Shaping a nanobody against a UpxY family antiterminator

The surface this nanobody covers is a short stretch of helix and its flanking loops on a UpxY family transcription antiterminator from Marseilla massiliensis. Binding effects and structures here come from modelling, so experiments might tell a different story.

Target sequence: MCSVDDSVTALPNEESGERRQWFVLCDMKPVHAKLPAYKLLAMRGIVCFTPMHERVFTQGGKRRRELVPVVQDLLFARSTLSVLSPIIEATPTLRYRFVRNYHNRHMTVPDEEMERFMRAVNTADSPRYYRPDEITPAMLGRTVRIVGGPLDGYEGRLLKLRGTRTRRLLVELPNLLSVGVDVSPEYVEVV

Starting nanobody: QVQLQESGGGLVQAGGSLRLSCAASGNTSDIDIMGWYRQAPGKEREFVAGIAGDDTDLADSVKGRFTISRDNAKNTVYLQMNSLKPEDTAVYYCAAGGLHAQYQYWGQGTQVTVSS

Predicted structure:
């Protein structure tokens, strides 16, 4: 997931240090290591996001429940380069992710796409997550628009589910992660 | 809906110790993180220490000298400051917020002055 690419292309300087963007980061720590990056960034006042799920495990003979990242090494932070870079430089296990073949171009997510993704994740009761390589054309159904409910205005493909009474909308961060969210059929409009 | 009240600031000689307290009141159910920031005259506010659950973090400039701890029963976070230096002189602010949101709530600050 932490890609490296040593191709070089000169890019416009509009990416100074002052524009707030959603940067894609890689947290290289093991899942059980002390102080995961999402906590570190939050404690330092950086707006960050990573999809979380509950995990049940046994510790000391007792069952415990905790929230852990769905994708261990994936983390999003909304900040400027001037604020975020010193923190990353001081944190050996935390890295920016770069656009493939453009090693001087930080990977970012447009605000609108990130906000749509986060809302879908936070609204879902039983979200299902998919890496890009886990989605095949055979899994994809009709393109729809959601009219009504908490996901009003969303557009995307439905997932084809085996033996299904469930409608599941796929909401994507392209090339990074997708979430499948259950939607009521009465809100679904085929486009 | 969350109020934060700092206490424990004051004047202390270099090498001395102080313990700051931050009591949270109101609807604290959305608070996942608490922390301390400080601002010296003419400087930007800077991170000092944070706590989230059992995890803590400290700025490099205070590691080994400061510790942060929490009393969940009292909704109070403490900053133990040892081996104080004149450069620690600042107004210390308590802050609180959620893991996916910036610190939403701030105290009014408590002055710490370290004389040589």

Residues are numbered sequentially along each chain, without an antibody numbering scheme. The target's helix presents Tyr38, Ala42 and Met43 alongside the positively charged Lys39 and Arg44. Leu35 lies just before it, and a loop from Gly45 to Thr50 leads on to Met52 in a strand. Each trial mutates the template, meaning the best design so far, and is judged against it.

1. Problem: What happens when the binder's CDR1 takes the mutation Ile33Val? Solution: It is predicted to stabilize the complex, and this design becomes the template. Valine rests against the target's Ala42 and Met43 just as isoleucine does, while the binder's Tyr37 gains a hydrogen bond to the Met43 backbone and its Ala52 loses touch with that residue. A shorter nonpolar side chain may let the binder settle differently on the helix.

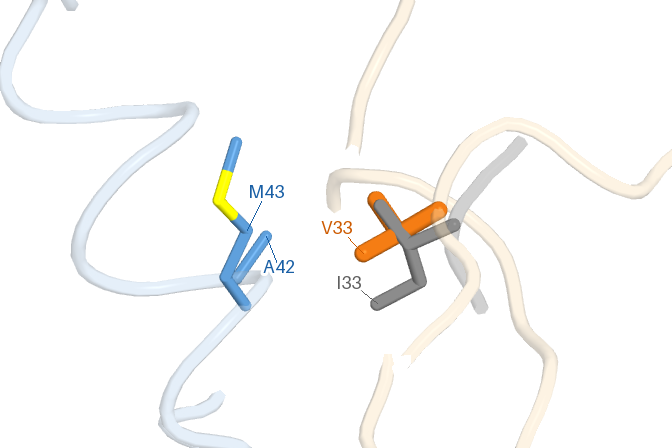
Ile33Val beside the target's Ala42 and Met43, with the old side chain in gray, the new one in orange and target residues in blue. In every panel, a dashed line is a polar contact in that particular model; the text follows the consensus of the predictions, so the two can differ.

2. Problem: How does removing a CDR3 side chain with Gln102Gly affect the design? Solution: The predicted effect is neutral, and the template stays. Glutamine lies against the target's Val47, whereas glycine only grazes Gly45, Ile46 and Val47. Binder contacts around the target's Met43 are reshuffled, and the glutamine appears to contribute little.

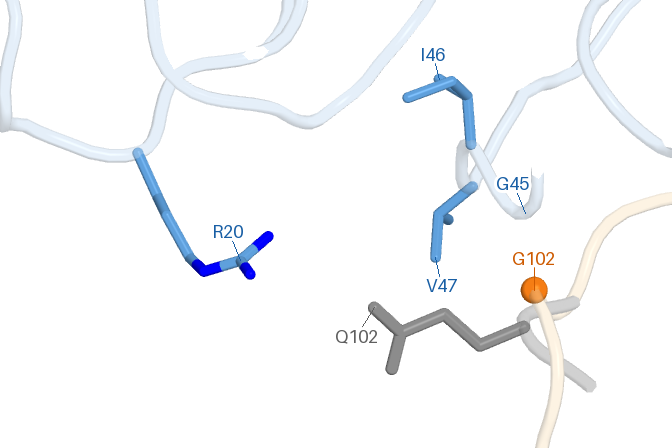
Gln102Gly with the target's Gly45, Ile46 and Val47.

3. Problem: What comes of exchanging one CDR3 ring for another with His100Phe? Solution: A predicted gain, which is carried into the template. Histidine leans on the target's Phe49, but phenylalanine also reaches Tyr38, Cys48 and Met52. These aromatic and sulfur-bearing side chains form a largely nonpolar patch, which plausibly suits a benzene ring better than a polar imidazole. The binder's Gln102 also picks up a hydrogen bond to the target's Gly45 backbone.

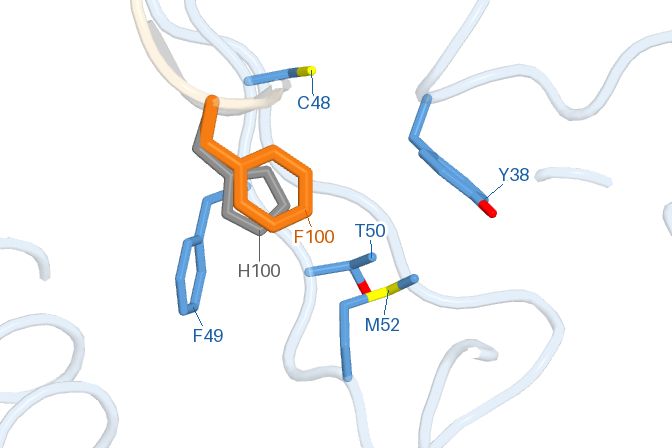
His100Phe among the target's Tyr38, Cys48, Phe49 and Met52.

4. Problem: What does a hydroxyl on that ring, Phe100Tyr, do? Solution: The variant is a poorer predicted binder, so phenylalanine remains. Tyrosine keeps the target's Cys48 and Phe49 but loses Tyr38 and Met52. Its polar tip may be hard to accommodate there, since burying a hydroxyl without a hydrogen-bond partner is costly.

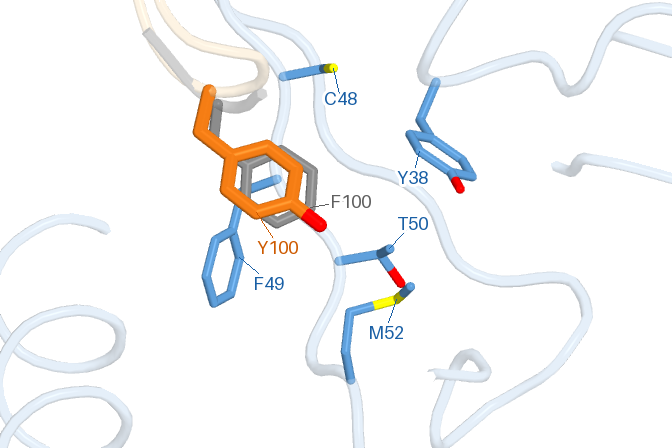
Phe100Tyr with the target's Tyr38, Cys48, Phe49 and Met52.

5. Problem: How does the binder fare with Thr56Gly in CDR2 plus Phe100Val and Tyr103Phe in CDR3? Solution: The set is predicted to destabilize the complex greatly and is discarded. Position 56 is marginal before and after. Val100 only brushes the target's Cys48, giving up the ring's broad contact. Phe103 stays against Gly45 but loses tyrosine's contact with Met43 and its hydrogen bond to that backbone. The binder's hold on the target's Lys39 also loosens. This trial alone cannot apportion the blame.

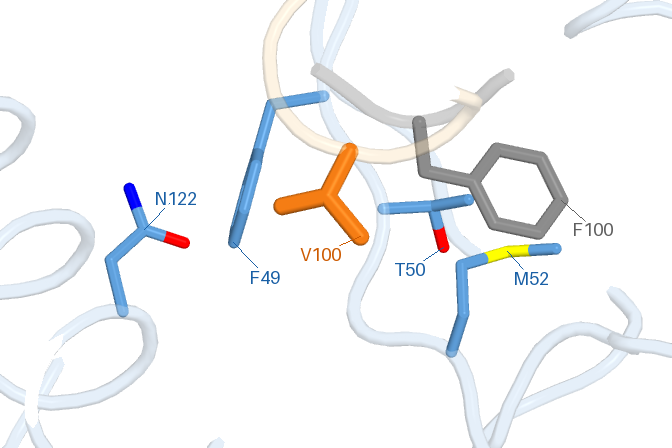
Phe100Val near the target's Phe49, Thr50 and Met52, with the old binder laid onto the new pose.

6. Problem: What follows from adding a side chain in CDR2 with Gly50Leu? Solution: A large predicted loss, and glycine is retained. The binder's Gly50 sits at the edge of contact with the target's Met43. With leucine, the modelling finds no reliable placement for the binder, so new contacts cannot be read. Crowding is a reasonable guess, either against the helix or within the nanobody itself.

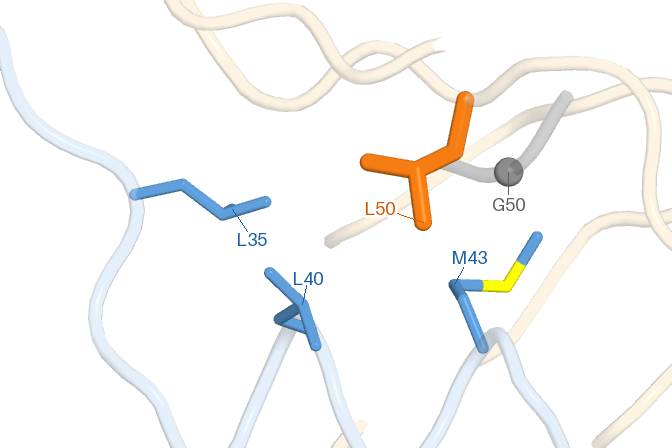
Gly50Leu with the target's Leu35, Leu40 and Met43.

7. Problem: Does lengthening an acidic CDR2 side chain, Asp57Glu, matter? Solution: Predicted binding is about the same, and the template is unchanged. Both acids form a salt bridge with the target's Arg44. Glutamate trades contact with Leu35 for Leu40, Met43 and Arg44, but the binder's Ala52 lets go of Lys39 and its Tyr37 loses the hydrogen bond to Met43. The gains and losses may cancel.

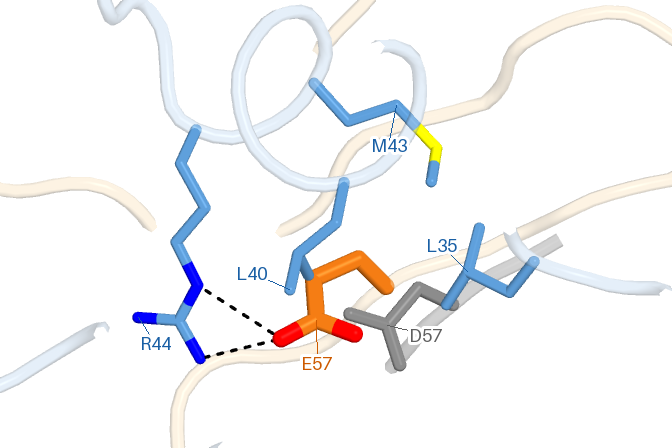
Asp57Glu with the target's Leu35, Leu40, Met43 and Arg44.

8. Problem: What is the result of combining Ala52Ile and Asp57Gly in CDR2 with Phe100Gln in CDR3? Solution: The predicted effect is strongly negative, and none is kept. The binder's Ile52 touches the target's Lys39 and Met43 but lacks alanine's backbone hydrogen bond to Lys39. Gly57 gives up the Arg44 salt bridge. Gln100 keeps Cys48 and Phe49 and hydrogen-bonds to the Thr50 backbone, yet loses Tyr38 and Met52. The missing charge pair and reduced nonpolar contact are both plausible causes, though neither is isolated.

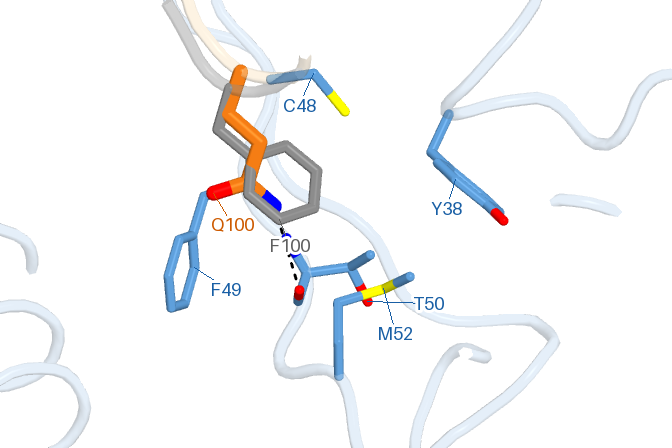
Phe100Gln with the target's Tyr38, Cys48, Phe49, Thr50 and Met52.

9. Problem: How does a larger nonpolar residue in CDR2, Ala52Leu, perform? Solution: There is no clear predicted change, so alanine stays. Leucine keeps contact with the target's Lys39 and adds Met43, but the backbone hydrogen bond to Lys39 disappears. The position seems to have room for extra bulk without rewarding it.

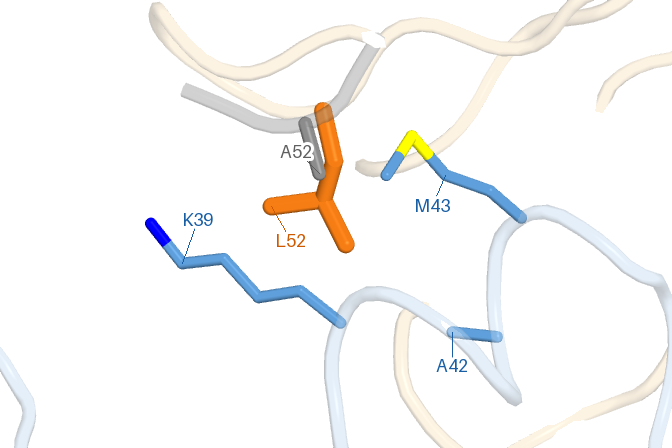
Ala52Leu beside the target's Lys39, Ala42 and Met43.

10. Problem: What about moving a side-chain branch in CDR3 with Leu99Ile? Solution: The variant is a comparable predicted binder and does not replace the template. Leucine lies against the target's Tyr38, and isoleucine adds Lys39 and Ala42. Either nonpolar shape seems to suit this face of the helix, and touching more residues need not improve a design.

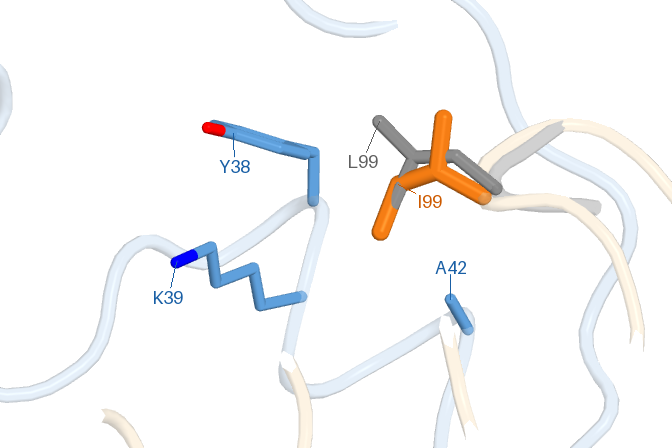
Leu99Ile with the target's Tyr38, Lys39 and Ala42.

11. Problem: What does Phe100Val do on its own? Solution: It is predicted to destabilize the complex severely, and it is dropped. Where phenylalanine spans the target's Tyr38, Cys48, Phe49 and Met52, valine makes only glancing contact with Val47 and Cys48. Being nonpolar is apparently insufficient without reach. This mutation could by itself account for the loss in trial 5.

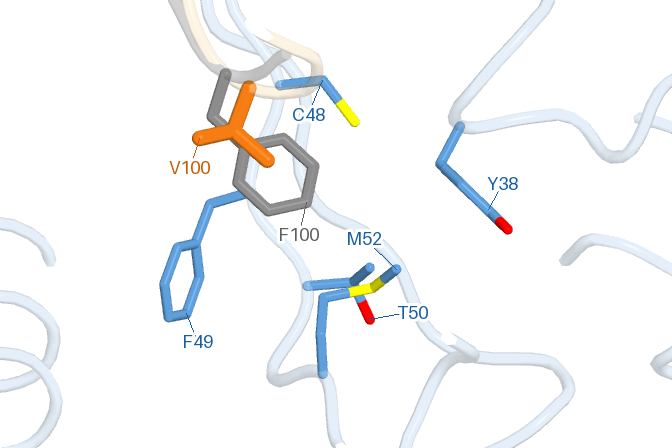
Phe100Val with the target's Tyr38, Cys48, Phe49 and Met52.

12. Problem: What happens when Asp57Glu, Leu99Ile and Gln102Gly are made together? Solution: The predicted effect is positive, and all three enter the template. Glu57 keeps the salt bridge to the target's Arg44 while lying along Leu40 and Met43. Ile99 touches Tyr38 and Ala42, and Gly102 gives up glutamine's hydrogen bond to Gly45. The binder's Phe100 now forms a backbone-to-backbone hydrogen bond with the target's Cys48, perhaps because glycine lets CDR3 adjust. Each mutation was neutral when tried alone, so the credit belongs to the combination.

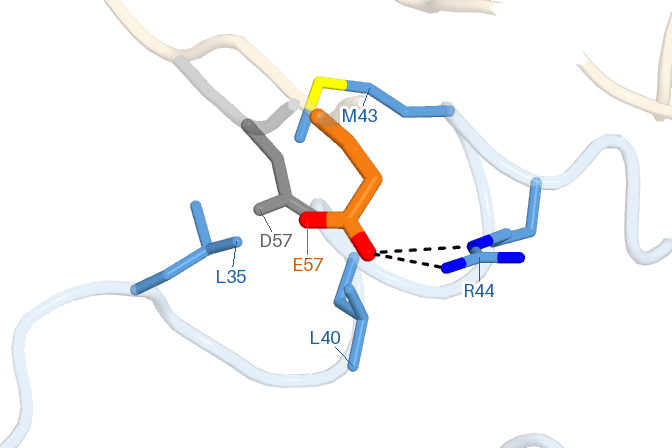
Asp57Glu with the target's Leu35, Leu40, Met43 and Arg44.

13. Problem: How does a positive charge in CDR3, Tyr103Arg, play out? Solution: It gives a much poorer predicted binder, and tyrosine stays. Tyrosine lies against the target's Met43 and Gly45 and hydrogen-bonds to the Met43 backbone, whereas arginine scarcely reaches Val47. The binder shifts, and its Phe100 loses the target's Cys48 and Phe49. New hydrogen bonds to Gly45 do not appear to compensate. A charged group may be ill suited to this spot, close to the target's own Arg44.

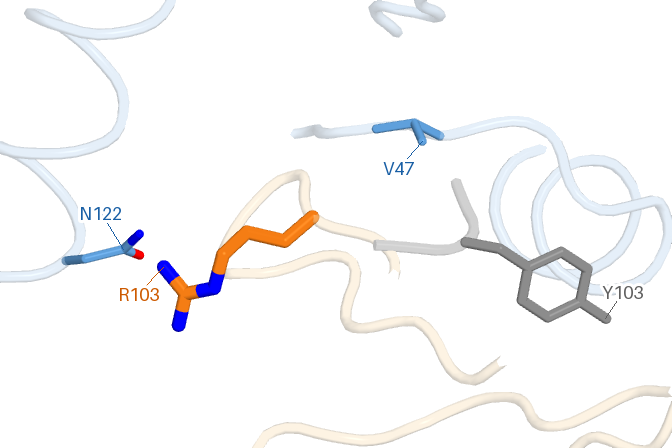
Tyr103Arg with the target's Val47 and Asn122, the old binder laid onto the new pose.

14. Problem: What is the effect of a larger CDR3 ring, Phe100Trp? Solution: Predicted binding holds roughly level, and the template keeps phenylalanine. Both rings contact the target's Tyr38, Cys48, Phe49, Thr50 and Met52, and the backbone hydrogen bond to Cys48 persists. Since tryptophan fits, tyrosine's earlier loss probably reflects the placement of its hydroxyl more than its size.

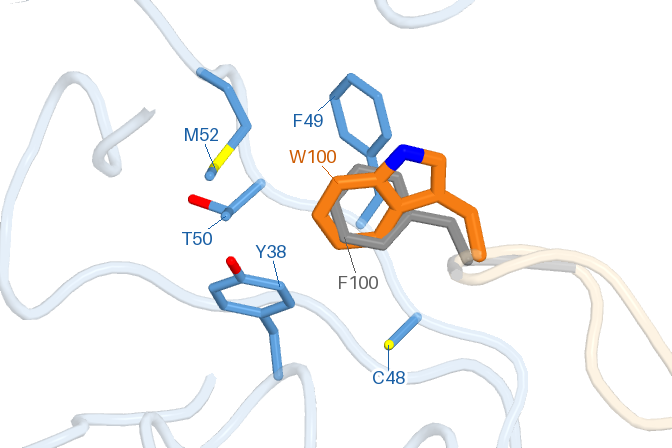
Phe100Trp among the target's Tyr38, Cys48, Phe49, Thr50 and Met52.

15. Problem: How does an aliphatic residue in CDR3, Tyr103Ile, compare? Solution: The predicted effect is negligible, and the template stands. Isoleucine retains the target's Gly45 but loses Met43, including the hydrogen bond. Meanwhile the binder's Tyr37 bonds to that backbone and its Ala52 regains the target's Lys39. Tyrosine's hydrogen bond thus looks replaceable, which suggests that arginine's charge or shape caused the loss in trial 13.

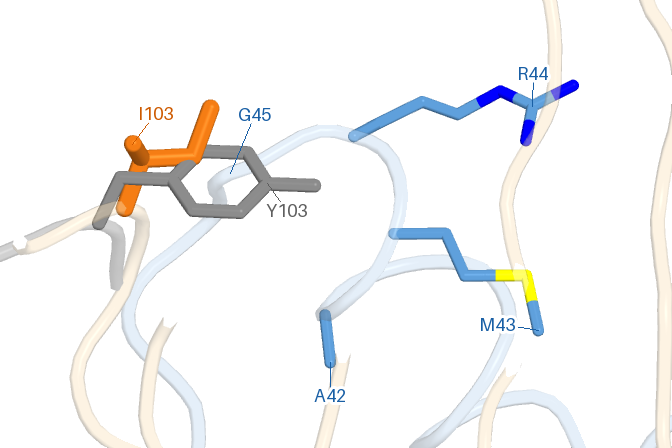
Tyr103Ile with the target's Ala42, Met43, Arg44 and Gly45.

The best design overall comes from trial 12 and carries Ile33Val, Asp57Glu, Leu99Ile, His100Phe and Gln102Gly. It is a far better predicted binder than the starting nanobody, with a confidently modelled interface.

Final nanobody: QVQLQESGGGLVQAGGSLRLSCAASGNTSDIDVMGWYRQAPGKEREFVAGIAGDDTELADSVKGRFTISRDNAKNTVYLQMNSLKPEDTAVYYCAAGGIFAGYQYWGQGTQVTVSS

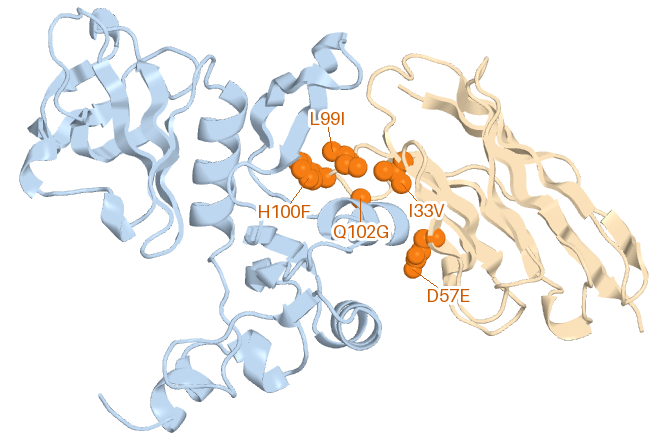
The whole final complex, with the target in pale blue, the binder in pale orange and side chains that differ from the start as orange spheres.

For this target, the predictions favor a large, mostly nonpolar ring at binder position 100, phenylalanine or tryptophan, spread over the target's Tyr38, Cys48, Phe49 and Met52. Along the helix they favor valine at binder position 33, leucine or isoleucine at 99, and tyrosine or isoleucine at 103. Acids at 55 and 57 pair with the target's Lys39 and Arg44, though neither is removed on its own in any trial. Glu57, Ile99 and Gly102 are favored as a set, and the binder's position 52 accepts alanine or leucine. The predictions argue against valine, histidine or tyrosine at 100, arginine at 103, and a bulky leucine in place of the binder's Gly50.